Fitting a nanobody to a SEC-C motif-containing protein

A surface that mixes oily and charged side chains asks two things of a binder: to cover the hydrocarbon closely, and to offer partners to any polar groups it cuts off from water. The site studied here, on a SEC-C motif-containing protein from Actinomycetes, posed both demands, with aromatic rings lying among acids and arginines. The binder was a 114-residue nanobody. All structures and outcomes below were computed, so they are forecasts of binding and not measurements.

Target sequence, possibly one domain of the protein: MHRGEETAETAVRLMRSRFSAFAVEDEAYLLATWHPATRPERIGFDDGTRWTRLEVVRTEGGGPEDDRGLVEFRAHYLAGTEPGEMHEVSRFVRHDGRWVYVRGKVS

Starting nanobody: QVQLVESGGGLVQVGGSLRLSCVVSGSISDLDYTGWYRQAPGKRREMVADIKADGSTNYAGSVKGRFTISRDNAKKTSYLQMNNVKPEDTGVYYCRLGLMYSYWGQGTQVTVSS

The two are predicted to dock like this:
């Protein structure tokens, strides 16, 4: 890892890092990068889901100079042995200088 | 802010039926993905049924043909109709809103008596 800088420079980099955190069940990271107004009390990893692949479809805003961004993605998972896929448009904002996840719309 | 409250649990005899409800409140516009999960003592929480934004449904093999998930967006409520219940259906039933970025209810106990 590099010079100890771990904050995402863009919304899409935050989305990718959060997907990895879901895959390894890093609750502290997920809660720390979640906007306080929408943050759940707990993540609930004991649901039988294993996240396997992230496909970013598109982004709007979310660049280094932006303070809002959208990331549209498909995420692939295993529910037990059964493959599944979800599609979401996630909203991100800068909160206290850092990108955080706000909420998403699943389709 | 977003709260999920399950109800309708309780004691039911083998072969009987029970209907669970999950009312979603707070700052949410749509019930996109909703799911029902259950957890028996000493076991992992497992998916029972879900319903996606487009209305498509999915069921665990152990409940297929016996349980039905449905949704009423006007009431922001998800339902799980449990028919022909078996002892192995005993557990705490949780409602879930969303998949990756999800909210969970506190659960409602279902006990199937023989």
């Amino acid at each position: 890892m590099h010079r100890g800088e771990e904050t995402a420079e863009t919304a899409v980099r935050l989305m990718r890092s959060r997907f990895s955190a879901f895959a390894v069940e890093d609750e502290a990271y997920l809660l720390a990068t979640w906007h306080p107004a929408t943050r759940p009390e707990r993540i609930g990893f004991d649901d039988g889901t294993r996240w396997t692949r992230l496909e970013v479809v598109r982004t709007e805003g979310g660049g280094p100079e932006d303070d809002r961004g959208l990331v549209e993605f498909r995420a692939h998972y295993l529910a037990g042995t059964e493959p599944g896929e979800m599609h979401e448009v996630s909203r991100f904002v800068r909160h206290d200088g850092r990108w955080v996840y706000v909420r998403g719309k699943v389709s | 802010q977003v709260q999920l409250v399950e109800s309708g649990g309780g004691l039911v005899q083998v072969g009987g039926s029970l209907r669970l409800s999950c009312v979603v409140s707070g700052s949410i516009s749509d019930l996109d993905y909703t799911g029902w999960y259950r957890q028996a003592p000493g076991k992992r929480r497992e998916m029972v049924a879900d319903i996606k934004a487009d209305g498509s449904t999915n069921y665990a093999g152990s409940v297929k043909g016996r349980f039905t998930i449905s949704r009423d967006n006007a009431k922001k409520t998800s339902y799980l109709q449990m028919n022909n219940v078996k002892p192995e259906d005993t557990g705490v039933y949780y409602c879930r809103l969303g998949l990756m970025y999800s909210y969970w209810g506190q659960g409602t106990q279902v006990t199937v008596s023989s």

Residues are numbered sequentially along each chain, not by an antibody scheme, and every edit was to the nanobody. In the starting model, its CDR3 loop placed M100 against the target's helix residues F19 and F22 and strand residues W51, F73 and M86, with the binder's Y101 alongside. CDR1 lay along the target strand running from R103 to V106.

Trial 1 combined Y33K in CDR1 with R96Y in CDR3, and the modelled interaction got weaker. Y33 had only grazed the target's V106, but R96 had formed a salt bridge with the target's D47, which a neutral tyrosine cannot reproduce. That loss was a plausible cause, although the variant had no reliable pose and the edits could not be separated.

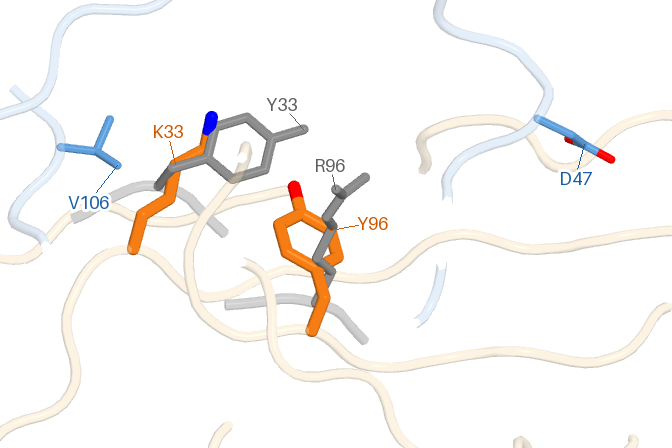
Y33K and R96Y near the target's D47 and V106, with old side chains in gray, new ones in orange and target residues in blue. Here and below, any dashes link polar atoms that lie close in one sampled model; the text follows the consensus of the predictions, so the two can differ.

In trial 2, the single CDR3 edit S102E made the modelled interaction much weaker. The serine had barely reached the target's P40, and the variant could not be placed with confidence. So slight a contact did not explain the drop, but a new negative charge may have been unwelcome beside a target loop bearing E41, D46 and D47.

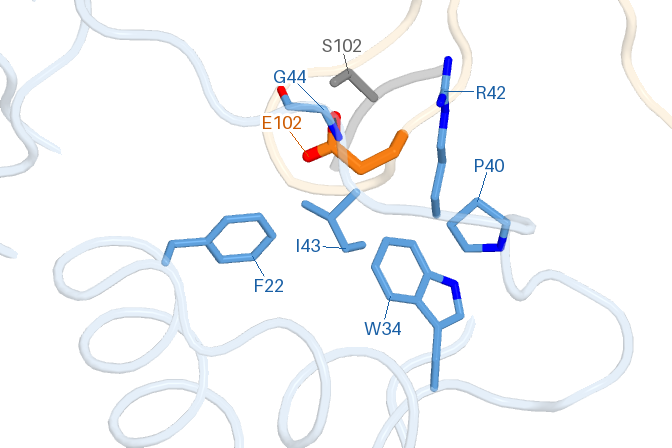
S102E with the target's F22, W34, P40, R42, I43 and G44.

Trial 3 paired S27E in CDR1 with K52H in CDR2 and left the modelled interaction about the same. The backbone hydrogen bond from S27 to the target's R103 gave way to glancing contacts with A37, T38 and R103. H52 lost the lysine's faint touch on the target's E85, and the binder's L99 left the target's Y77. None of these contacts appeared essential.

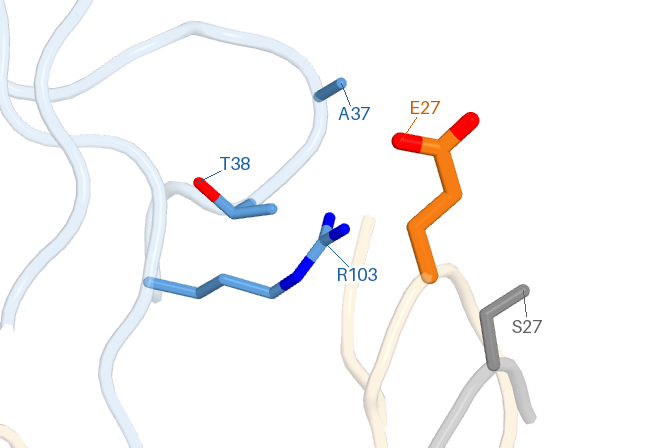
S27E beside the target's A37, T38 and R103.

With S27W and M100W in trial 4, the modelled interaction weakened. The flexible M100 had fitted among the target's F19, F22, W51, F73 and M86, and tryptophan's rigid double ring may have been too large for that pocket. No dependable pose emerged to confirm this, and the other tryptophan could also have contributed.

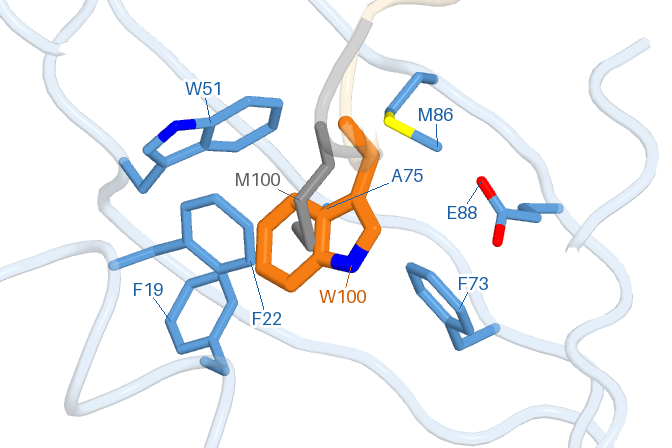
M100W among the target's F19, F22, W51, F73, A75, M86 and E88.

Trial 5 joined A53Y in CDR2 to R96Y, and the modelled interaction became far weaker, again without a trustworthy pose. The small A53 had rested against the target's terminal S107, where a tyrosine might not fit. Both variants lacking R96 had fared poorly, which suggested a role for its salt bridge to the target's D47 without isolating it.

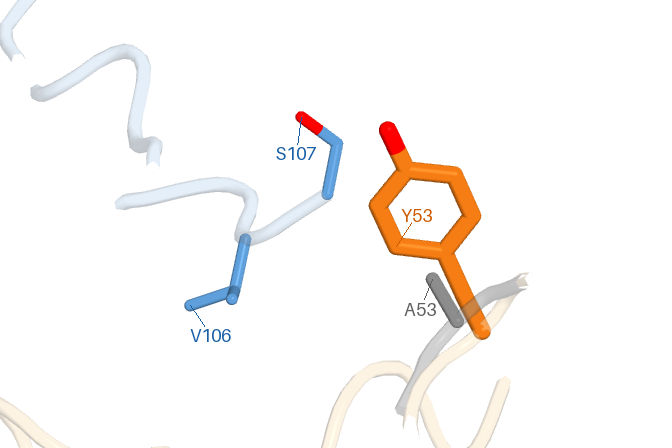
A53Y near the target's V106 and S107, with the variant laid onto the earlier design's pose.

Trial 6 introduced S29D in CDR1 and Y101E in CDR3, and the modelled interaction got stronger. The binder's tyrosine had packed against the target's M15, F22, W34, F73, E88 and Y101. Glutamate kept the contacts with F22, W34 and the target's Y101 and added a salt bridge to R18, though it sat close to the like charge of E88. D29 brushed the target's R103, where serine had made no steady contact, and the binder's R45 was no longer near the target's R42. The R18 pairing may have helped, but the edits shared the credit, and both were carried forward in the best design so far.

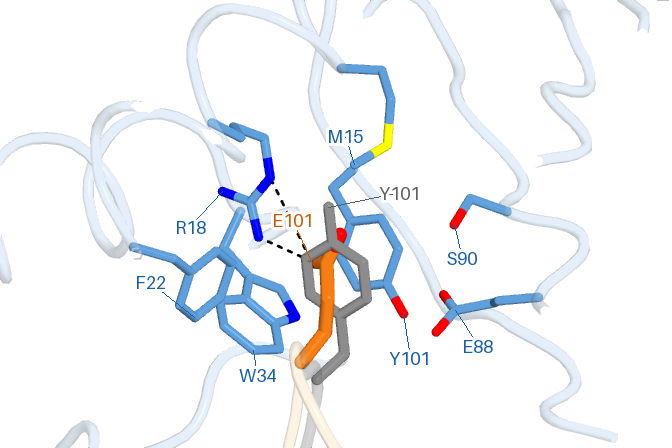
Y101E with the target's M15, R18, F22, W34, E88, S90 and Y101.

The edits of trial 7, D32N in CDR1 and L99I in CDR3, made little difference to the modelled interaction. Asparagine kept the aspartate's hydrogen bond to the backbone of the target's V106, a bond that needs no charge. Isoleucine stayed on the target's M86 and exchanged Y77 for V106, while the binder's M100 slipped off M86.

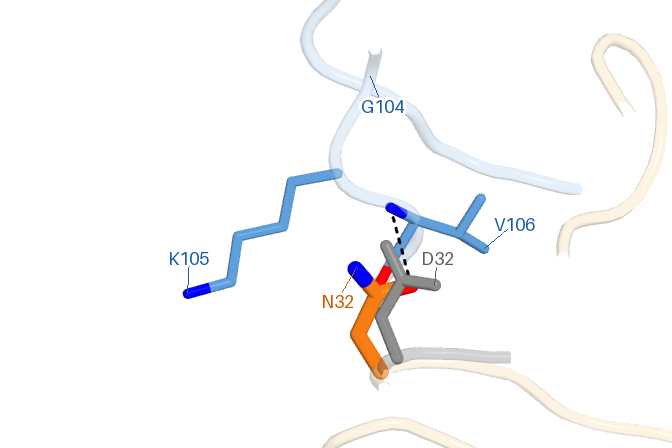
D32N against the target's G104, K105 and V106.

Trial 8 tested D32Y with S102R, and the modelled interaction was essentially unchanged. R102 reached much farther than serine, packing on the target's I43, hydrogen bonding to the G44 backbone and pairing with D47. However, Y32 gave up the backbone hydrogen bond to the target's V106, and the binder's E101 lost its salt bridge to R18. Gains and losses may have cancelled.

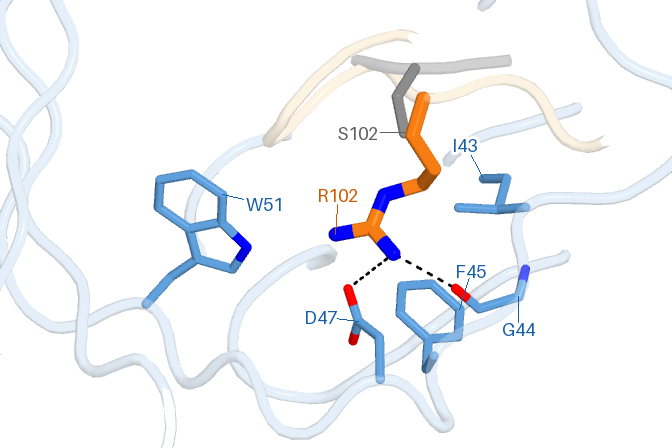
S102R with the target's I43, G44, F45, D47 and W51.

In trial 9, E101N alone strengthened the modelled interaction. Glutamate had been attracted to the target's R18 while lying uncomfortably near E88. Asparagine hydrogen bonded to both and kept the packing on the target's F22, W34 and Y101. An amide can both donate and accept hydrogen bonds, which probably suited a spot between opposite charges. The best design so far now carried D29 and N101.

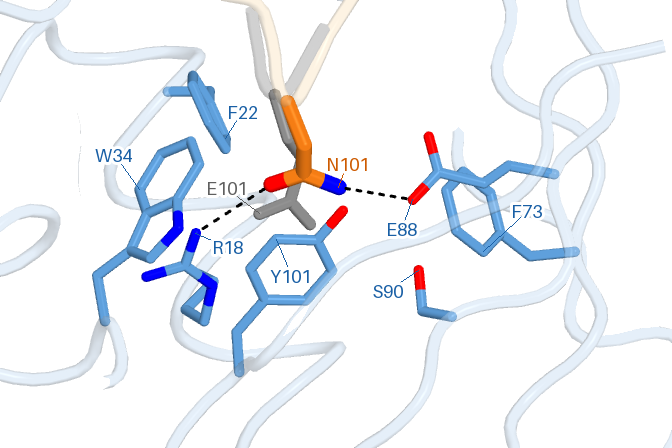
E101N among the target's R18, F22, W34, F73, E88, S90 and Y101.

Trial 10 made D32N by itself, and the modelled interaction held steady. The hydrogen bond to the target's V106 backbone survived, and N32 also packed on K105. As in trial 7, the negative charge at this position seemed dispensable.

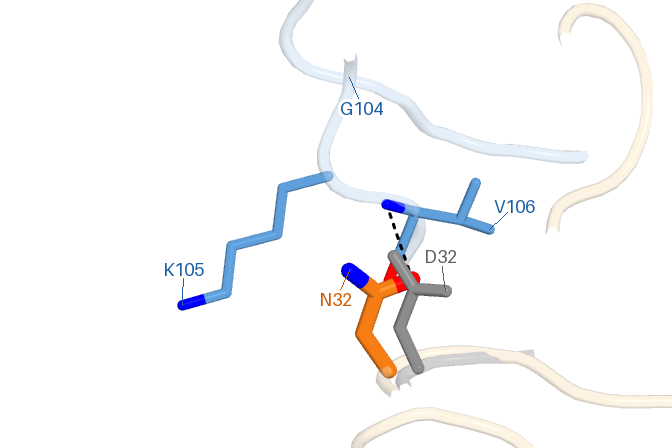
D32N beside the target's G104, K105 and V106.

S27D, in trial 11, also left the modelled interaction much as it was. The backbone hydrogen bond to the target's R103 was replaced by packing on T38. Despite the nearby arginine, the acid formed no salt bridge, just as glutamate had formed none in trial 3.

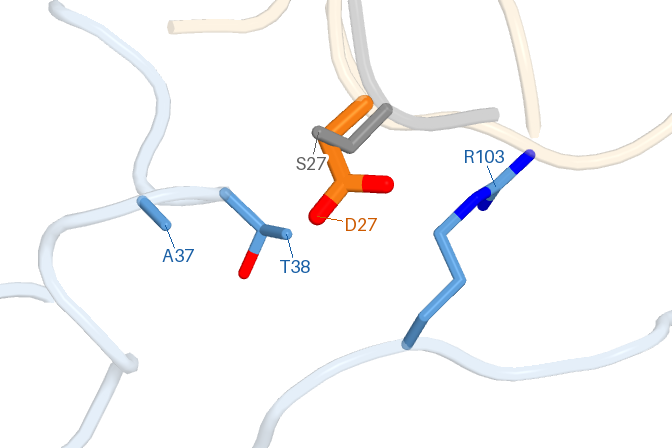
S27D near the target's A37, T38 and R103.

Trial 12 combined S27E with D29Y, with no appreciable change in the modelled interaction. In the best design so far, D29 had formed a salt bridge with the target's R103. Tyrosine instead lay along R103, G104 and K105 and hydrogen bonded to R91, while E27 only skimmed R103. This edge of the site apparently accepted packing in place of charge pairing.

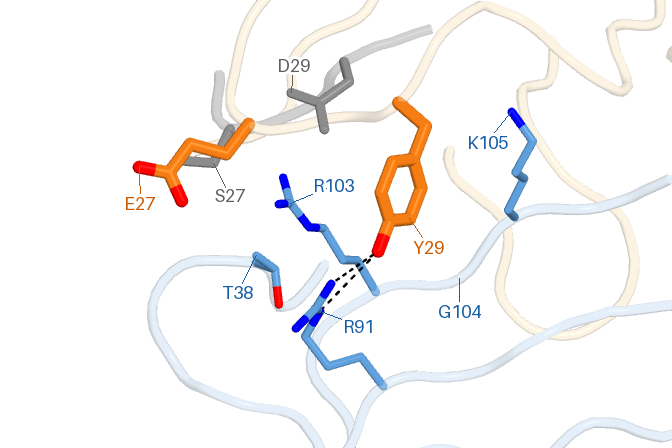
D29Y and S27E with the target's T38, R91, R103, G104 and K105.

After D29S and N101T in trial 13, the modelled interaction was much weaker. S29 lost the salt bridge to the target's R103. T101 kept the aromatic packing and hydrogen bonded to the target's E88 and Y101, but no longer to R18. Since trial 12 had tolerated the loss of D29, threonine was the likelier cause, although serine also lacked the packing that tyrosine had supplied.

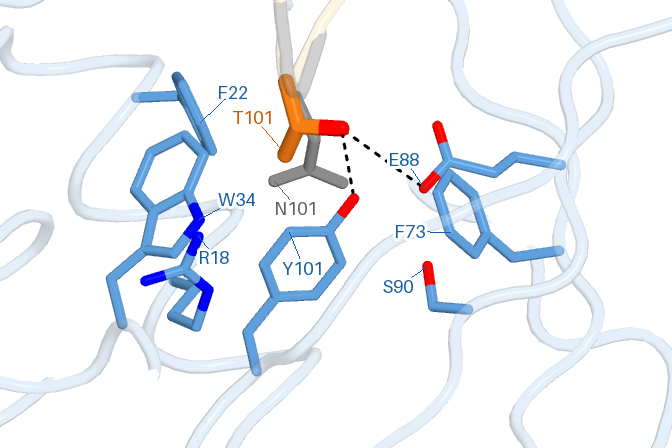
N101T among the target's R18, F22, W34, F73, E88, S90 and Y101.

Trial 14 made I28L in CDR1 and Y103L in CDR3, which weakened the modelled interaction. Y103 had lain on the target's W34, T38 and P40 and hydrogen bonded to the T38 backbone. Leucine kept W34 and P40 but lost T38, and the binder's N101 and W104 lost packing on W34 and D47, respectively. L28 gave up only a faint contact with the target's R103, so the missing tyrosine probably mattered more.

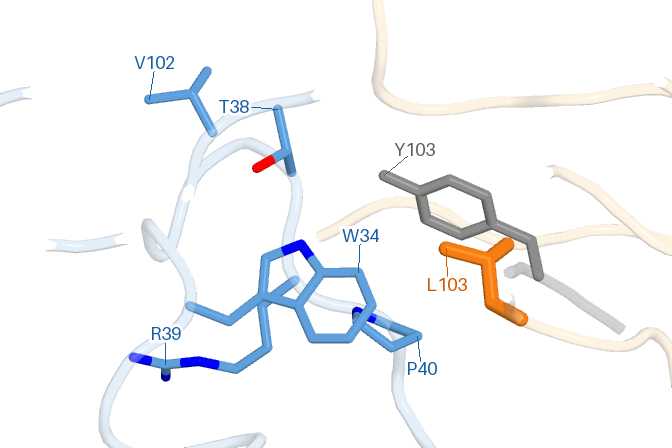
Y103L with the target's W34, T38, R39, P40 and V102.

The modelled interaction weakened sharply in trial 15, which brought together M100S and N101F. Serine hydrogen bonded to the target's E88 but left F19, F22 and F73, while phenylalanine packed on R18 and could not make the amide's hydrogen bonds. In effect, the pair put a small polar group in the oily pocket and an oily ring between the charges. New contacts from the binder's V2, S27 and I28 did not compensate.

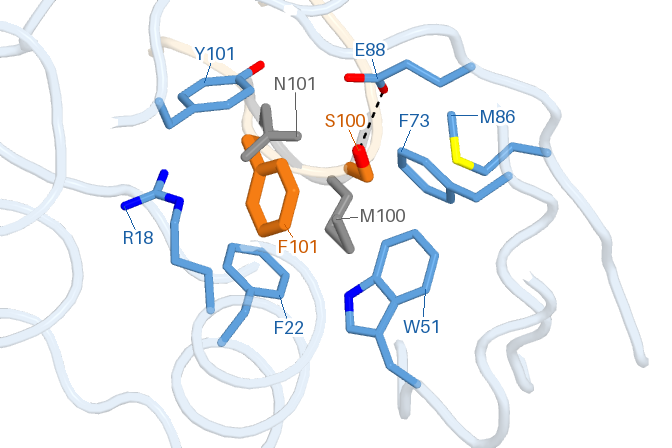
M100S and N101F with the target's R18, F22, W51, F73, M86, E88 and Y101.

Trial 16 used L99I and S102V, and the modelled interaction stayed about level. I99 kept the target's M86 and added V106, while V102 merely grazed W34, P40 and I43. Both positions seemed to tolerate a modest branched side chain.

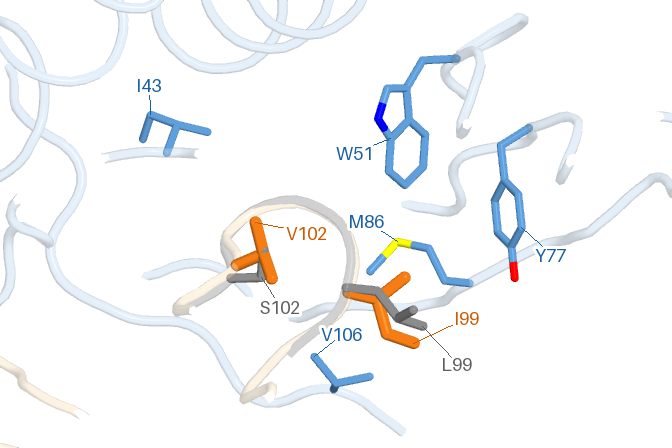
L99I and S102V near the target's I43, W51, Y77, M86 and V106.

In trial 17, D32T with Y103E left the modelled interaction far weaker. T32 preserved the hydrogen bond to the target's V106 backbone but lost the packing there. E103 retained only P40, giving up the target's W34 and T38. Position 32 had accepted other changes, so this result, like trial 14, pointed toward the tyrosine without isolating it.

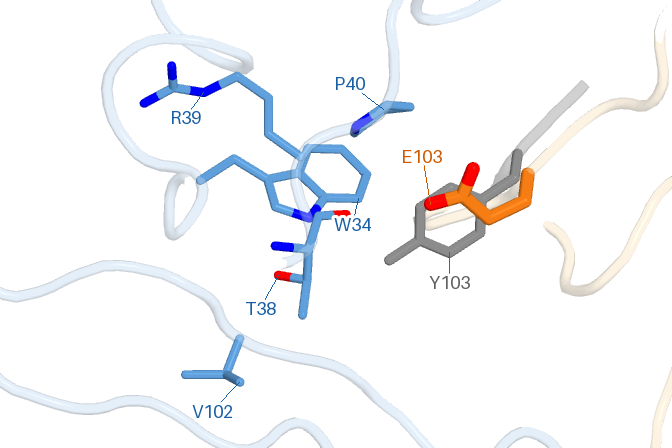
Y103E beside the target's W34, T38, R39, P40 and V102.

Trial 18 coupled L99V with M100F, and the modelled interaction grew stronger. Valine still packed on the target's M86. Phenylalanine kept all of the methionine's partners and also reached M15, plausibly filling the aromatic pocket more completely without tryptophan's bulk. The binder's V2 gained a backbone hydrogen bond with the target's R39, and I28 and W104 gained packing on R103 and G44, while N101 left F22. The edits were not separated, and both joined the best design so far.

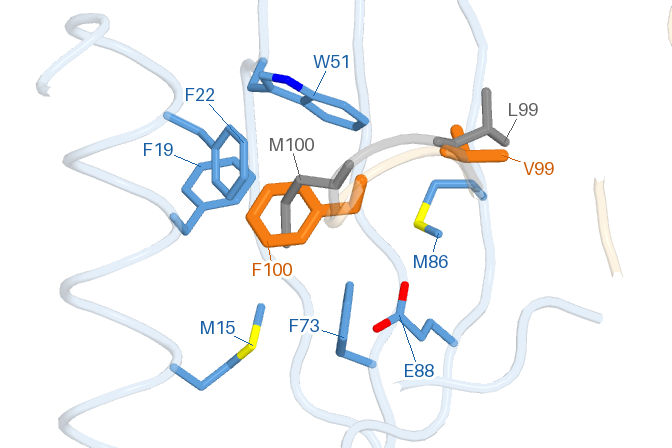
M100F and L99V among the target's M15, F19, F22, W51, F73, M86 and E88.

Trial 19 made V99F alone, and the modelled interaction got weaker. The ring added the target's W51 and Y77 to the contact with M86, but the binder's R96 lost its salt bridge to D47 and W104 lost its packing on the same residue. The larger side chain may have shifted the loop, gaining local contacts at the expense of more useful ones.

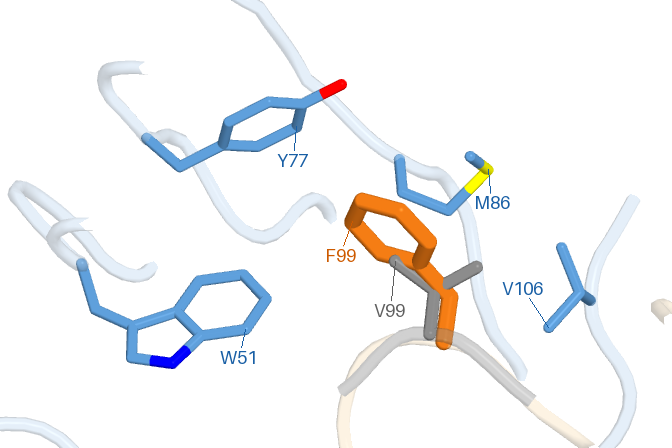
V99F with the target's W51, Y77, M86 and V106.

The best design overall was that of trial 18, which differed from the start by S29D, L99V, M100F and Y101N. Its interface was predicted with confidence, and its modelled interaction was far stronger than the starting one.

Final nanobody: QVQLVESGGGLVQVGGSLRLSCVVSGSIDDLDYTGWYRQAPGKRREMVADIKADGSTNYAGSVKGRFTISRDNAKKTSYLQMNNVKPEDTGVYYCRLGVFNSYWGQGTQVTVSS

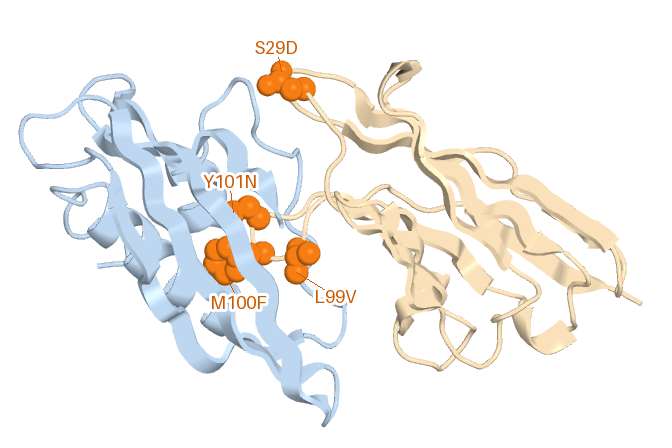
The final complex, with the target in pale blue, the binder in pale orange and side chains that differ from the start as orange spheres.

For this target, the predictions favored an interface carried mainly by CDR3, with different chemistry at neighboring positions. Binder position 100 did best with phenylalanine, alongside a small aliphatic residue at 99, in the pocket lined by the target's M15, F19, F22, W51, F73 and M86. Position 101 did best with asparagine, a neutral amide bridging the target's R18 and E88. The predictions also favored keeping tyrosine at binder position 103, to cover the target's W34, T38 and P40, and arginine at 96, to pair with D47. CDR1 was more forgiving at positions 27, 29 and 32, where aspartate or asparagine at 32 could hold the target's V106 backbone.

The clearest edits to avoid, each predicted to weaken binding on its own, were phenylalanine at 99 and glutamate at 102. Tryptophan or serine at 100, threonine or phenylalanine at 101, and replacements for R96 or Y103 were also disfavored, though only ever in paired edits. The models thus favored filling the oily pocket without crowding it, while giving the charges beside it a neutral hydrogen-bonding partner.